Side-chain swaps in a minibinder for a Xylanimonas AraC family regulator

The target is an AraC family transcriptional regulator from Xylanimonas, or possibly one domain of it. The binder is a helical miniprotein of 66 residues. All structures and binding outcomes described here are computed, not measured.

Target sequence: MSSTIDAQVRAVPAVHVASLTRTAPGYTGEEIGPVVEPMFTEAARLLEVAGVAVAGPPLAQYDPTEPGEAPARGVLVTVAFPVADTTTAVPGLDVQTLPAIDRAAVTVYRGGMDGVGEAWMAFMAWLEAEGHTPTPTAREVYVLPPQTPEDAWTTELVQPLA

Starting binder sequence: SISLEVLKKIFAGSIPELLQMGVGFSEGKELFEEFVEENDLDEDMSESEIADMFLDFVREKLKERR

Predicted complex (target, then binder):
């Protein structure tokens, strides 16, 4: 069957964030979930304590722990909350600007987190069919989950390209 | 036996490491199918254990190319 994914390649703008980075043992859901969930909780708590408002949808970014053609298992997980450009410090968090991405493939997944793995597989198949070369970084932007039923949750999948 | 749904999740979670190894999506899918055929995967095994086994399988296959 031909791909039915609705994806595009575009620039992704820089975003000023308050962030937290930890290592997870690998990319499976049972490895990622127990690391990421407490990271979001802690980062949100520290922002609240500091009185710093969230300025956009939170995101998770996944990077390799080391470069190479035969990597050990492990992933650097960055949890980030967009904040106003004027924000300089939040105790316990890294305030930084995540740089613009000149070329990224972007698609939107609608549904709960149980289906996000299949969405990434369809997205990677689409990338290959279109002749795009993904980089080792991946990003998930969590759009509007609190106001909608879980099956209408929207996650933007962002795959920086070589 | 392990369900197809669980196997798909394990493969999806392995794609970033496969890409770092220079293994594209289609090649990785073929390797995963071969891995599943050649190994007696038990539903008592964790996703992490199977993912580790799969990546070792891929590393061995890549060594055979050299």
């Amino acid at each position: 069957m031909s791909s039915t994914i609705d994806a595009q390649v575009r620039a992704v703008p820089a975003v000023h964030v308050a962030s937290l980075t930890r290592t997870a043992p690998g990319y499976t859901g049972e490895e990622i979930g127990p690391v990421v969930e407490p990271m979001f909780t802690e980062a949100a708590r520290l922002l609240e304590v500091a009185g710093v408002a969230v300025a956009g949808p939170p995101l998770a970014q996944y990077d390799p722990t080391e470069p190479g053609e035969a990597p050990a298992r492990g992933v650097l997980v960055t949890v980030a909350f967009p904040v106003a450009d004027t924000t300089t410090a939040v105790p316990g968090l890294d305030v930084q600007t995540l740089p613009a991405i000149d070329r990224a493939a972007v698609t939107v997944y609608r549904g709960g987190m149980d289906g996000v793995g299949e969405a990434w597989m369809a997205f990677m198949a689409w990338l290959e069919a279109e002749g795009h070369t993904p980089t080792p970084t991946a990003r998930e932007v969590y759009v509007l989950p609190p106001q909608t039923p879980e099956d209408a949750w929207t996650t933007e999948l962002v795959q920086p390209l070589a | 036996s392990i369900s197809l749904e669980v196997l798909k999740k394990i493969f999806a979670g392995s794609i970033p490491e496969l890409l770092q190894m220079g293994v594209g999506f289609s090649e990785g899918k073929e390797l995963f199918e071969e891995f599943v055929e050649e190994n007696d995967l038990d539903e008592d095994m964790s996703e992490s254990e199977i993912a580790d086994m799969f990546l070792d399988f891929v590393r061995e296959k890549l060594k055979e190319r050299r």

The target's site includes a helical face bearing Gly117, Met121, Met124 and Ala125, flanked by acidic Glu118 and Glu128. Loops supply Pro64, Pro71, Arg73 and the stretch from Pro134 to Pro136, while Tyr27 and Thr28 lead into acidic Glu30 and Glu31.

Every swap is in the binder. Each candidate is made from, and compared with, the template, meaning the best design so far. The first template is the starting binder.

After p.Phe25Gln + p.Ala51Ile, how well does this binder bind?

Prediction: Probably far less well than before. In the template, Phe25 in helix 2 rests against the target's Met121, Met124 and Ala125, and its backbone hydrogen-bonds to Glu128. Ala51 in helix 3 only grazes the target's Thr28 and Arg73. The candidate cannot be placed reliably on the target. Polar glutamine may suit the hydrophobic patch poorly, and isoleucine may crowd its neighbours, but the effects cannot be separated. The template stays.

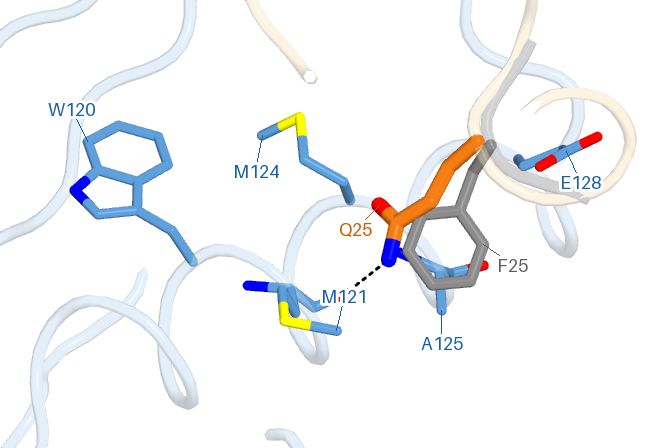
The p.Phe25Gln swap, with the old side chain in gray, the new one in orange, and the target's Trp120, Met121, Met124, Ala125 and Glu128 in blue. Each close-up shows one of several predicted models, with close polar atoms joined by dashes; the description keeps to bonds found in a majority of the models.

Does p.Lys8Phe make this a weaker binder of the target?

Prediction: Yes, much weaker. Lys8 in helix 1 forms a salt bridge with the target's Glu118 and lies against Met121. With phenylalanine, no dependable binding arrangement emerges. Lysine offers both a hydrocarbon stem and a positive tip, which probably suits this border between hydrophobic and acidic surface better than a rigid, uncharged ring. The swap is dropped.

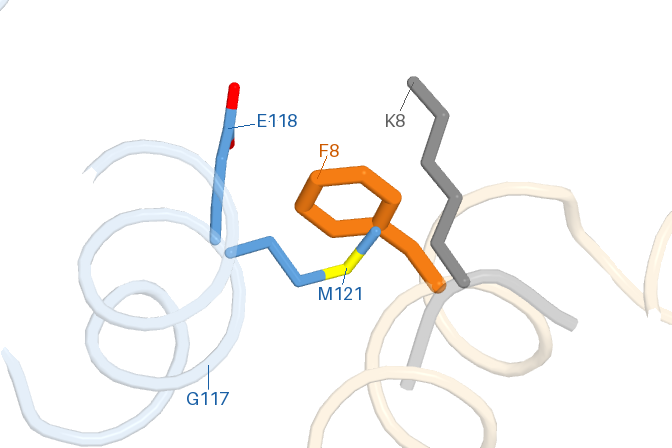
The p.Lys8Phe swap beside the target's Gly117, Glu118 and Met121.

Will p.Ala12Leu let the binder engage the target more strongly?

Prediction: No, about as strongly. Ala12 in helix 1 touches the target's Gly117 and Met121, and leucine reaches Trp120 as well. Elsewhere, the binder's Lys8 leaves Met121 and its Ser48 loses a hydrogen bond to Glu31. There seems to be room for a larger side chain, but filling it brings no net gain. The template keeps alanine.

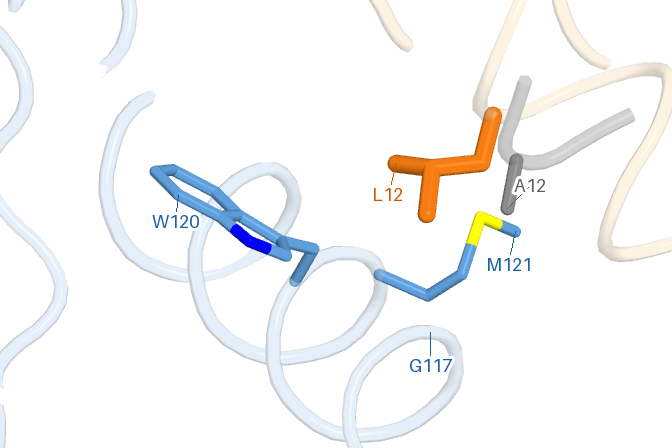
The p.Ala12Leu swap beside the target's Gly117, Trp120 and Met121.

How well does the binder bind after p.Ser48Asp?

Prediction: Probably less well than before. Ser48 in helix 3 touches and hydrogen-bonds to the target's Glu31. The aspartate candidate has no trustworthy placement, so its contacts are unknown. A likely difficulty is that a small hydrogen-bond donor gives way to a negative charge near the target's Glu30 and Glu31. Serine stays.

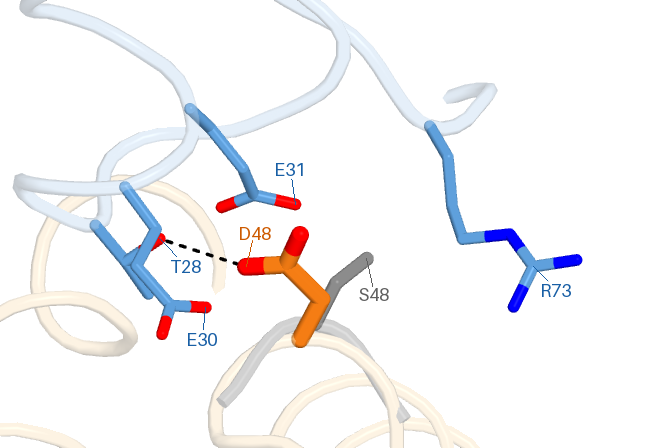
The p.Ser48Asp swap near the target's Thr28, Glu30, Glu31 and Arg73.

Does p.Ala12Ser + p.Gly24Lys weaken binding to the target?

Prediction: No, it strengthens it. Ser12 meets the target's Gly117 and Met121, just as alanine does. Lys24, in the loop after helix 1, only brushes the target's Glu128, as glycine does, and the binder's Ser48 loses its hydrogen bond to Glu31. These contacts do not explain the gain. An added positive charge might complement the acidic surface, but neither swap can be credited alone. Both enter the template.

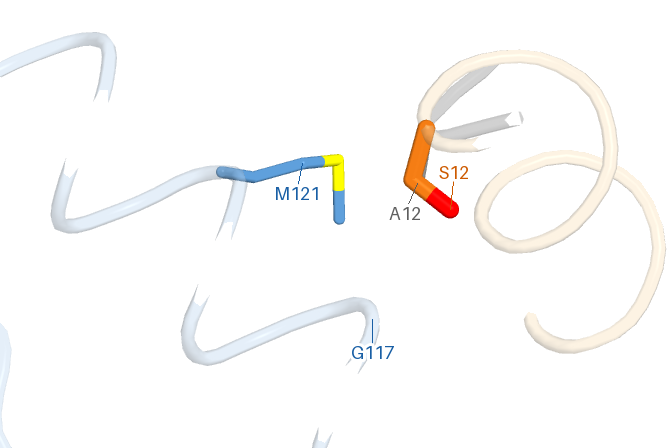
The p.Ala12Ser swap beside the target's Gly117 and Met121.

Will p.Pro16Ser + p.Glu47Phe let the binder hold the target more strongly?

Prediction: No, less strongly. In helix 1, Ser16 keeps proline's contact with the target's Tyr27 and adds a hydrogen bond to it. In helix 3, Phe47 still touches the target's Thr28 and Glu30, shedding glutamate's like-charge pairing with Glu30 but also its backbone hydrogen bond. The binder's Ala51 now meets Arg73, while its Gln20 loses a hydrogen bond to the backbone of Glu66. The lost bonds or the loss of proline's rigidity may outweigh the gains, though the responsible swap is unclear. Neither is kept.

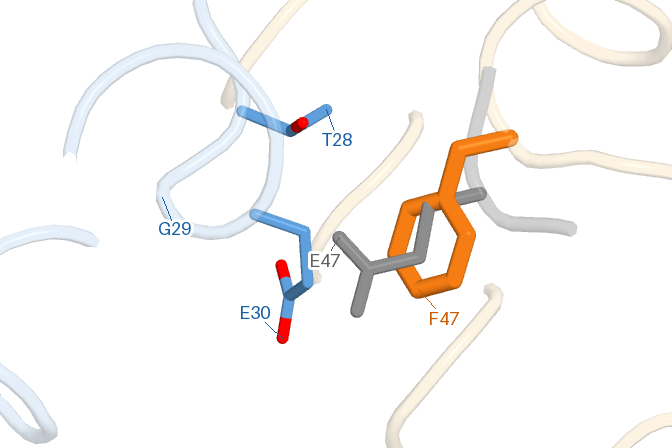
The p.Glu47Phe swap beside the target's Thr28, Gly29 and Glu30.

After p.Phe25Tyr, how well does this binder bind?

Prediction: Probably about as well as before. Tyrosine preserves the contacts with the target's Met121, Met124 and Ala125, along with the backbone hydrogen bond to Glu128. The binder's Ile15 picks up a contact with Met121, and its Ser48 bonds to Glu31 again. The ring appears to do the work, with the added hydroxyl merely tolerated. The template is unchanged.

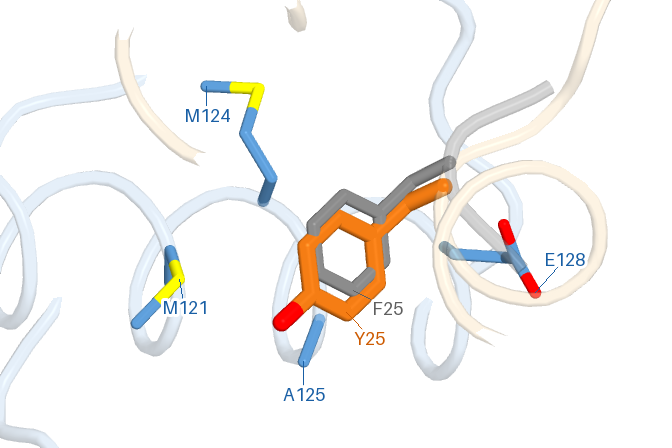
The p.Phe25Tyr swap beside the target's Met121, Met124, Ala125 and Glu128.

Does p.Phe25Leu make this a weaker binder?

Prediction: Yes, far weaker. With leucine replacing the ring that covers the target's Met121, Met124 and Ala125, no credible complex is obtained. Since leucine is also hydrophobic and tyrosine is tolerated, the patch seems to need a broad, flat aromatic group, which can lie well against methionine side chains. This fits the earlier glutamine candidate too. Phe25 stays.

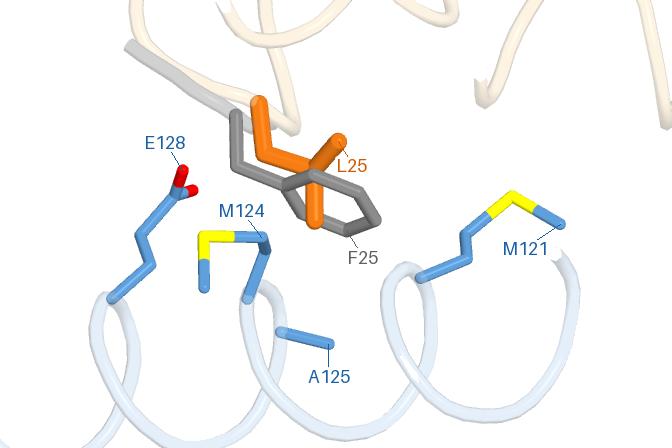
The p.Phe25Leu swap beside the target's Met121, Met124, Ala125 and Glu128.

Will p.Glu17Met let the binder engage the target more strongly?

Prediction: No, about as strongly. Glu17 in helix 1 touches the target's Tyr27 and Pro71 and forms a salt bridge with Arg73. Methionine retains Tyr27, gives up Pro71 and lies against Arg73 without pairing charges. Either the salt bridge adds little or the new packing makes up for it. The swap is not carried forward.

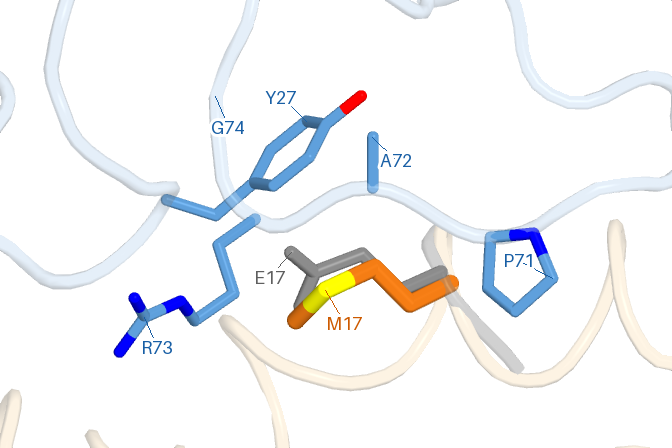
The p.Glu17Met swap near the target's Tyr27, Pro71, Ala72 and Arg73.

How well does the binder bind after p.Glu17Arg?

Prediction: Probably about as well as before. Arginine reverses the charge and loses the salt bridge to the target's Arg73, yet still touches Tyr27 and Pro71. Glutamate, methionine and arginine all have flexible stems that reach Tyr27, which suggests that this contact matters more than the charge at the tip. The template keeps Glu17.

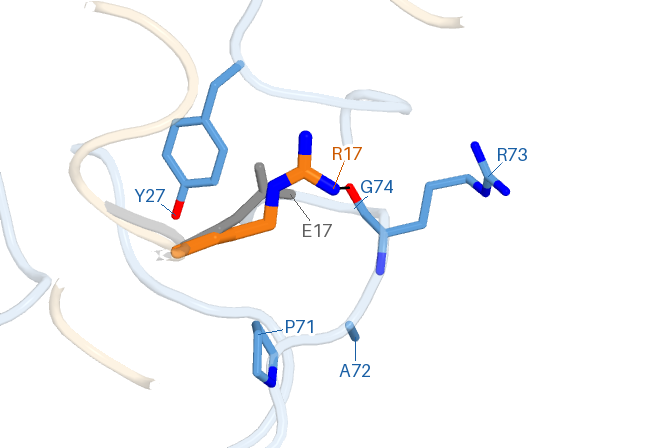
The p.Glu17Arg swap near the target's Tyr27, Pro71, Ala72 and Arg73.

Does p.Arg59Trp weaken binding to the target?

Prediction: No, binding is essentially unchanged. Arg59 in helix 3 hydrogen-bonds to the backbone of the target's Pro71, whereas tryptophan leans on Ala70 and Pro71. The binder's Lys8 gains packing against Glu118, but its Gln20 loses contact with Pro71 and the bond to Glu66's backbone. Gains and losses appear to balance, and Arg59 stays.

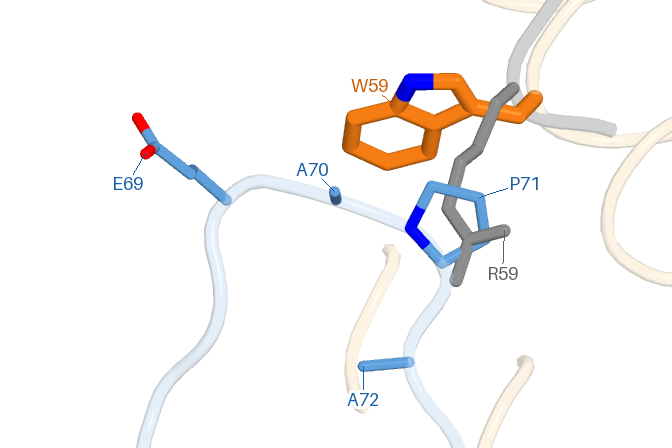
The p.Arg59Trp swap beside the target's Glu69, Ala70, Pro71 and Ala72.

Will p.Gly13Ala let the binder grip the target more strongly?

Prediction: Yes, more strongly. Gly13 in helix 1 hardly reaches the target's Tyr27, while alanine's methyl group settles against both Tyr27 and Thr28. It probably fills a small gap, and because alanine favors helices more than glycine does, it may also steady the binder. Ala13 joins the template.

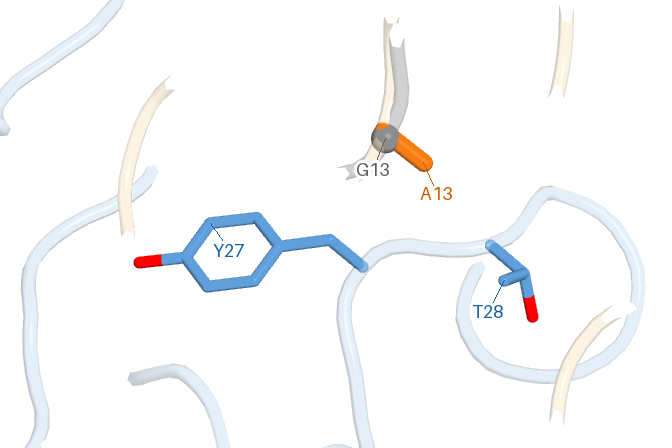
The p.Gly13Ala swap beside the target's Tyr27 and Thr28.

After p.Ser48His, how well does this binder bind?

Prediction: Probably less well than before. In the current template, Ser48 hydrogen-bonds to the target's Glu30 through both backbone and side chain, and touches Glu31. Histidine keeps that touch but bonds to Glu31 and Arg73 instead, while the binder's Glu47 gains a bond to Glu30's backbone. New hydrogen bonds therefore do not guarantee a gain. Taken with the aspartate result, this suggests that a small, neutral hydroxyl fits this spot better. Ser48 stays.

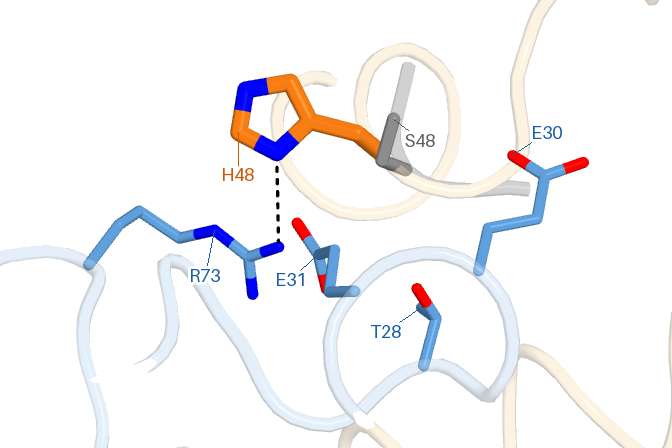
The p.Ser48His swap near the target's Thr28, Glu30, Glu31 and Arg73.

Does p.Met21Ile + p.Ser26Asp make this a weaker binder?

Prediction: Yes, much weaker. Ile21 in helix 1 touches the target's Pro71, as methionine does. Ser26 in helix 2 hydrogen-bonds to the target's Glu128 through both backbone and side chain. Aspartate keeps only the backbone bond and sets a negative charge against that glutamate. Repulsion is a plausible cause, though isoleucine may contribute. Both swaps are dropped.

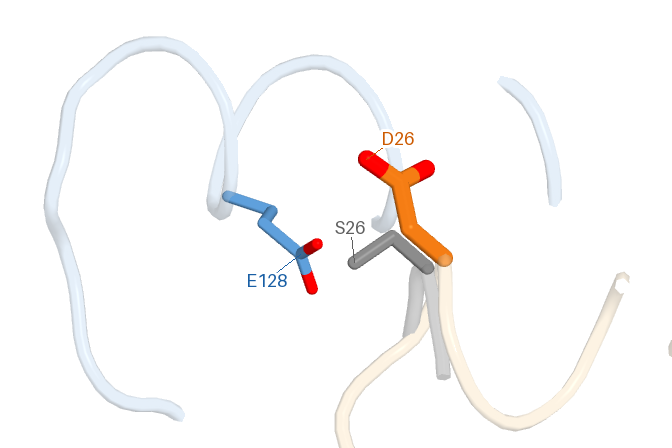
The p.Ser26Asp swap beside the target's Glu128.

Will p.Ala13Leu + p.Ser26Thr let the binder engage the target more strongly?

Prediction: No, far less strongly. The template's Ala13 fits against the target's Tyr27 and Thr28, and its Ser26 bonds to Glu128, but this candidate yields no reliable bound arrangement. Leucine may overfill the space that alanine occupies, or threonine's extra methyl may disturb the geometry at Glu128. Either or both could be responsible, and the template stays.

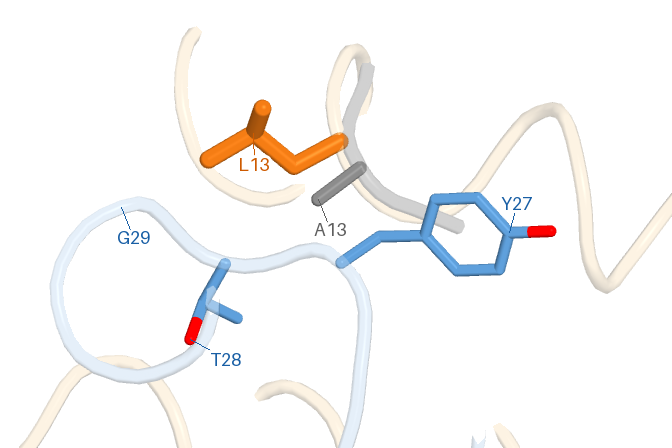
The p.Ala13Leu swap near the target's Tyr27, Thr28 and Gly29.

How well does the binder bind after p.Leu19Val?

Prediction: Probably better than before. Leu19 in helix 1 touches the target's Pro134, whereas valine nestles against Pro134, Thr135 and Pro136. The shorter side chain meets more of the loop, perhaps because its compact, branched shape allows a closer fit. Val19 enters the template.

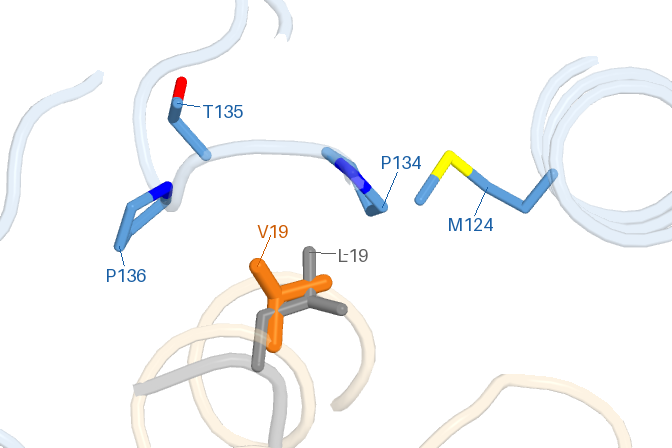
The p.Leu19Val swap near the target's Met124, Pro134, Thr135 and Pro136.

Does p.Phe25Tyr + p.Arg59Glu weaken binding to the target?

Prediction: No, binding is about the same. Tyr25 again preserves phenylalanine's contacts. Glu59 trades arginine's hydrogen bond to the target's Pro71 backbone for packing against that residue, and turns a like-charge pairing with Arg73 into a salt bridge. The binder's Asp56 also pairs with Arg73. However, its Glu17 leaves Pro71, and its Gln20 loses hydrogen bonds to the backbones of Glu66 and Gly68. These losses may offset the better charge match. Neither swap is kept.

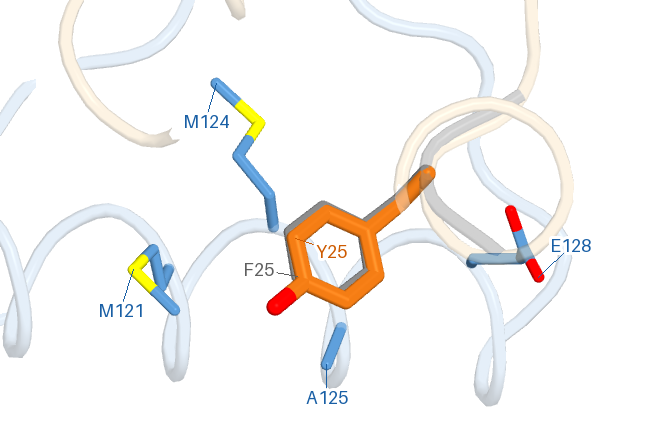
The p.Phe25Tyr swap beside the target's Met121, Met124, Ala125 and Glu128.

The best design overall carries p.Ala12Ser + p.Gly13Ala + p.Leu19Val + p.Gly24Lys. It is predicted to bind far better than the starting binder, and its interface is modelled with confidence.

Final binder sequence: SISLEVLKKIFSASIPELVQMGVKFSEGKELFEEFVEENDLDEDMSESEIADMFLDFVREKLKERR

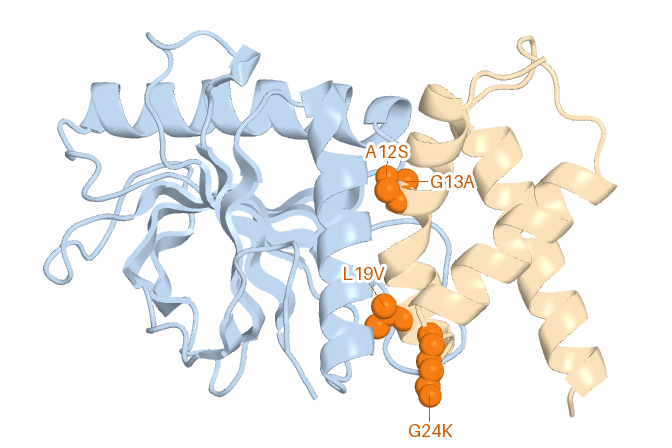
The whole final complex, with the target in pale blue, the binder in pale orange and the side chains that differ from the start as orange spheres.

For this target, the predictions favor an aromatic ring at binder position 25 over the target's Met121, Met124 and Ala125, and lysine at position 8 beside Glu118. They favor compact side chains elsewhere: alanine at 13 against Tyr27 and Thr28, valine at 19 against Pro134 to Pro136, and serine at 26 and 48 facing the target's glutamates. Ser12 and Lys24 are supported only as a pair. The binder's Phe11, Ile15, Gln20 and Asp52 also contact the target in the final model, but none is varied here. Positions 17 and 59 tolerate quite different side chains, and salt bridges from them to Arg73 bring no clear predicted benefit.

The predictions argue against leucine at 25, phenylalanine at 8, and aspartate or histidine at 48. With less certainty, because the evidence comes from paired swaps, they also discourage bulk at 13, replacing Ser26, and changing Pro16 and Glu47 together.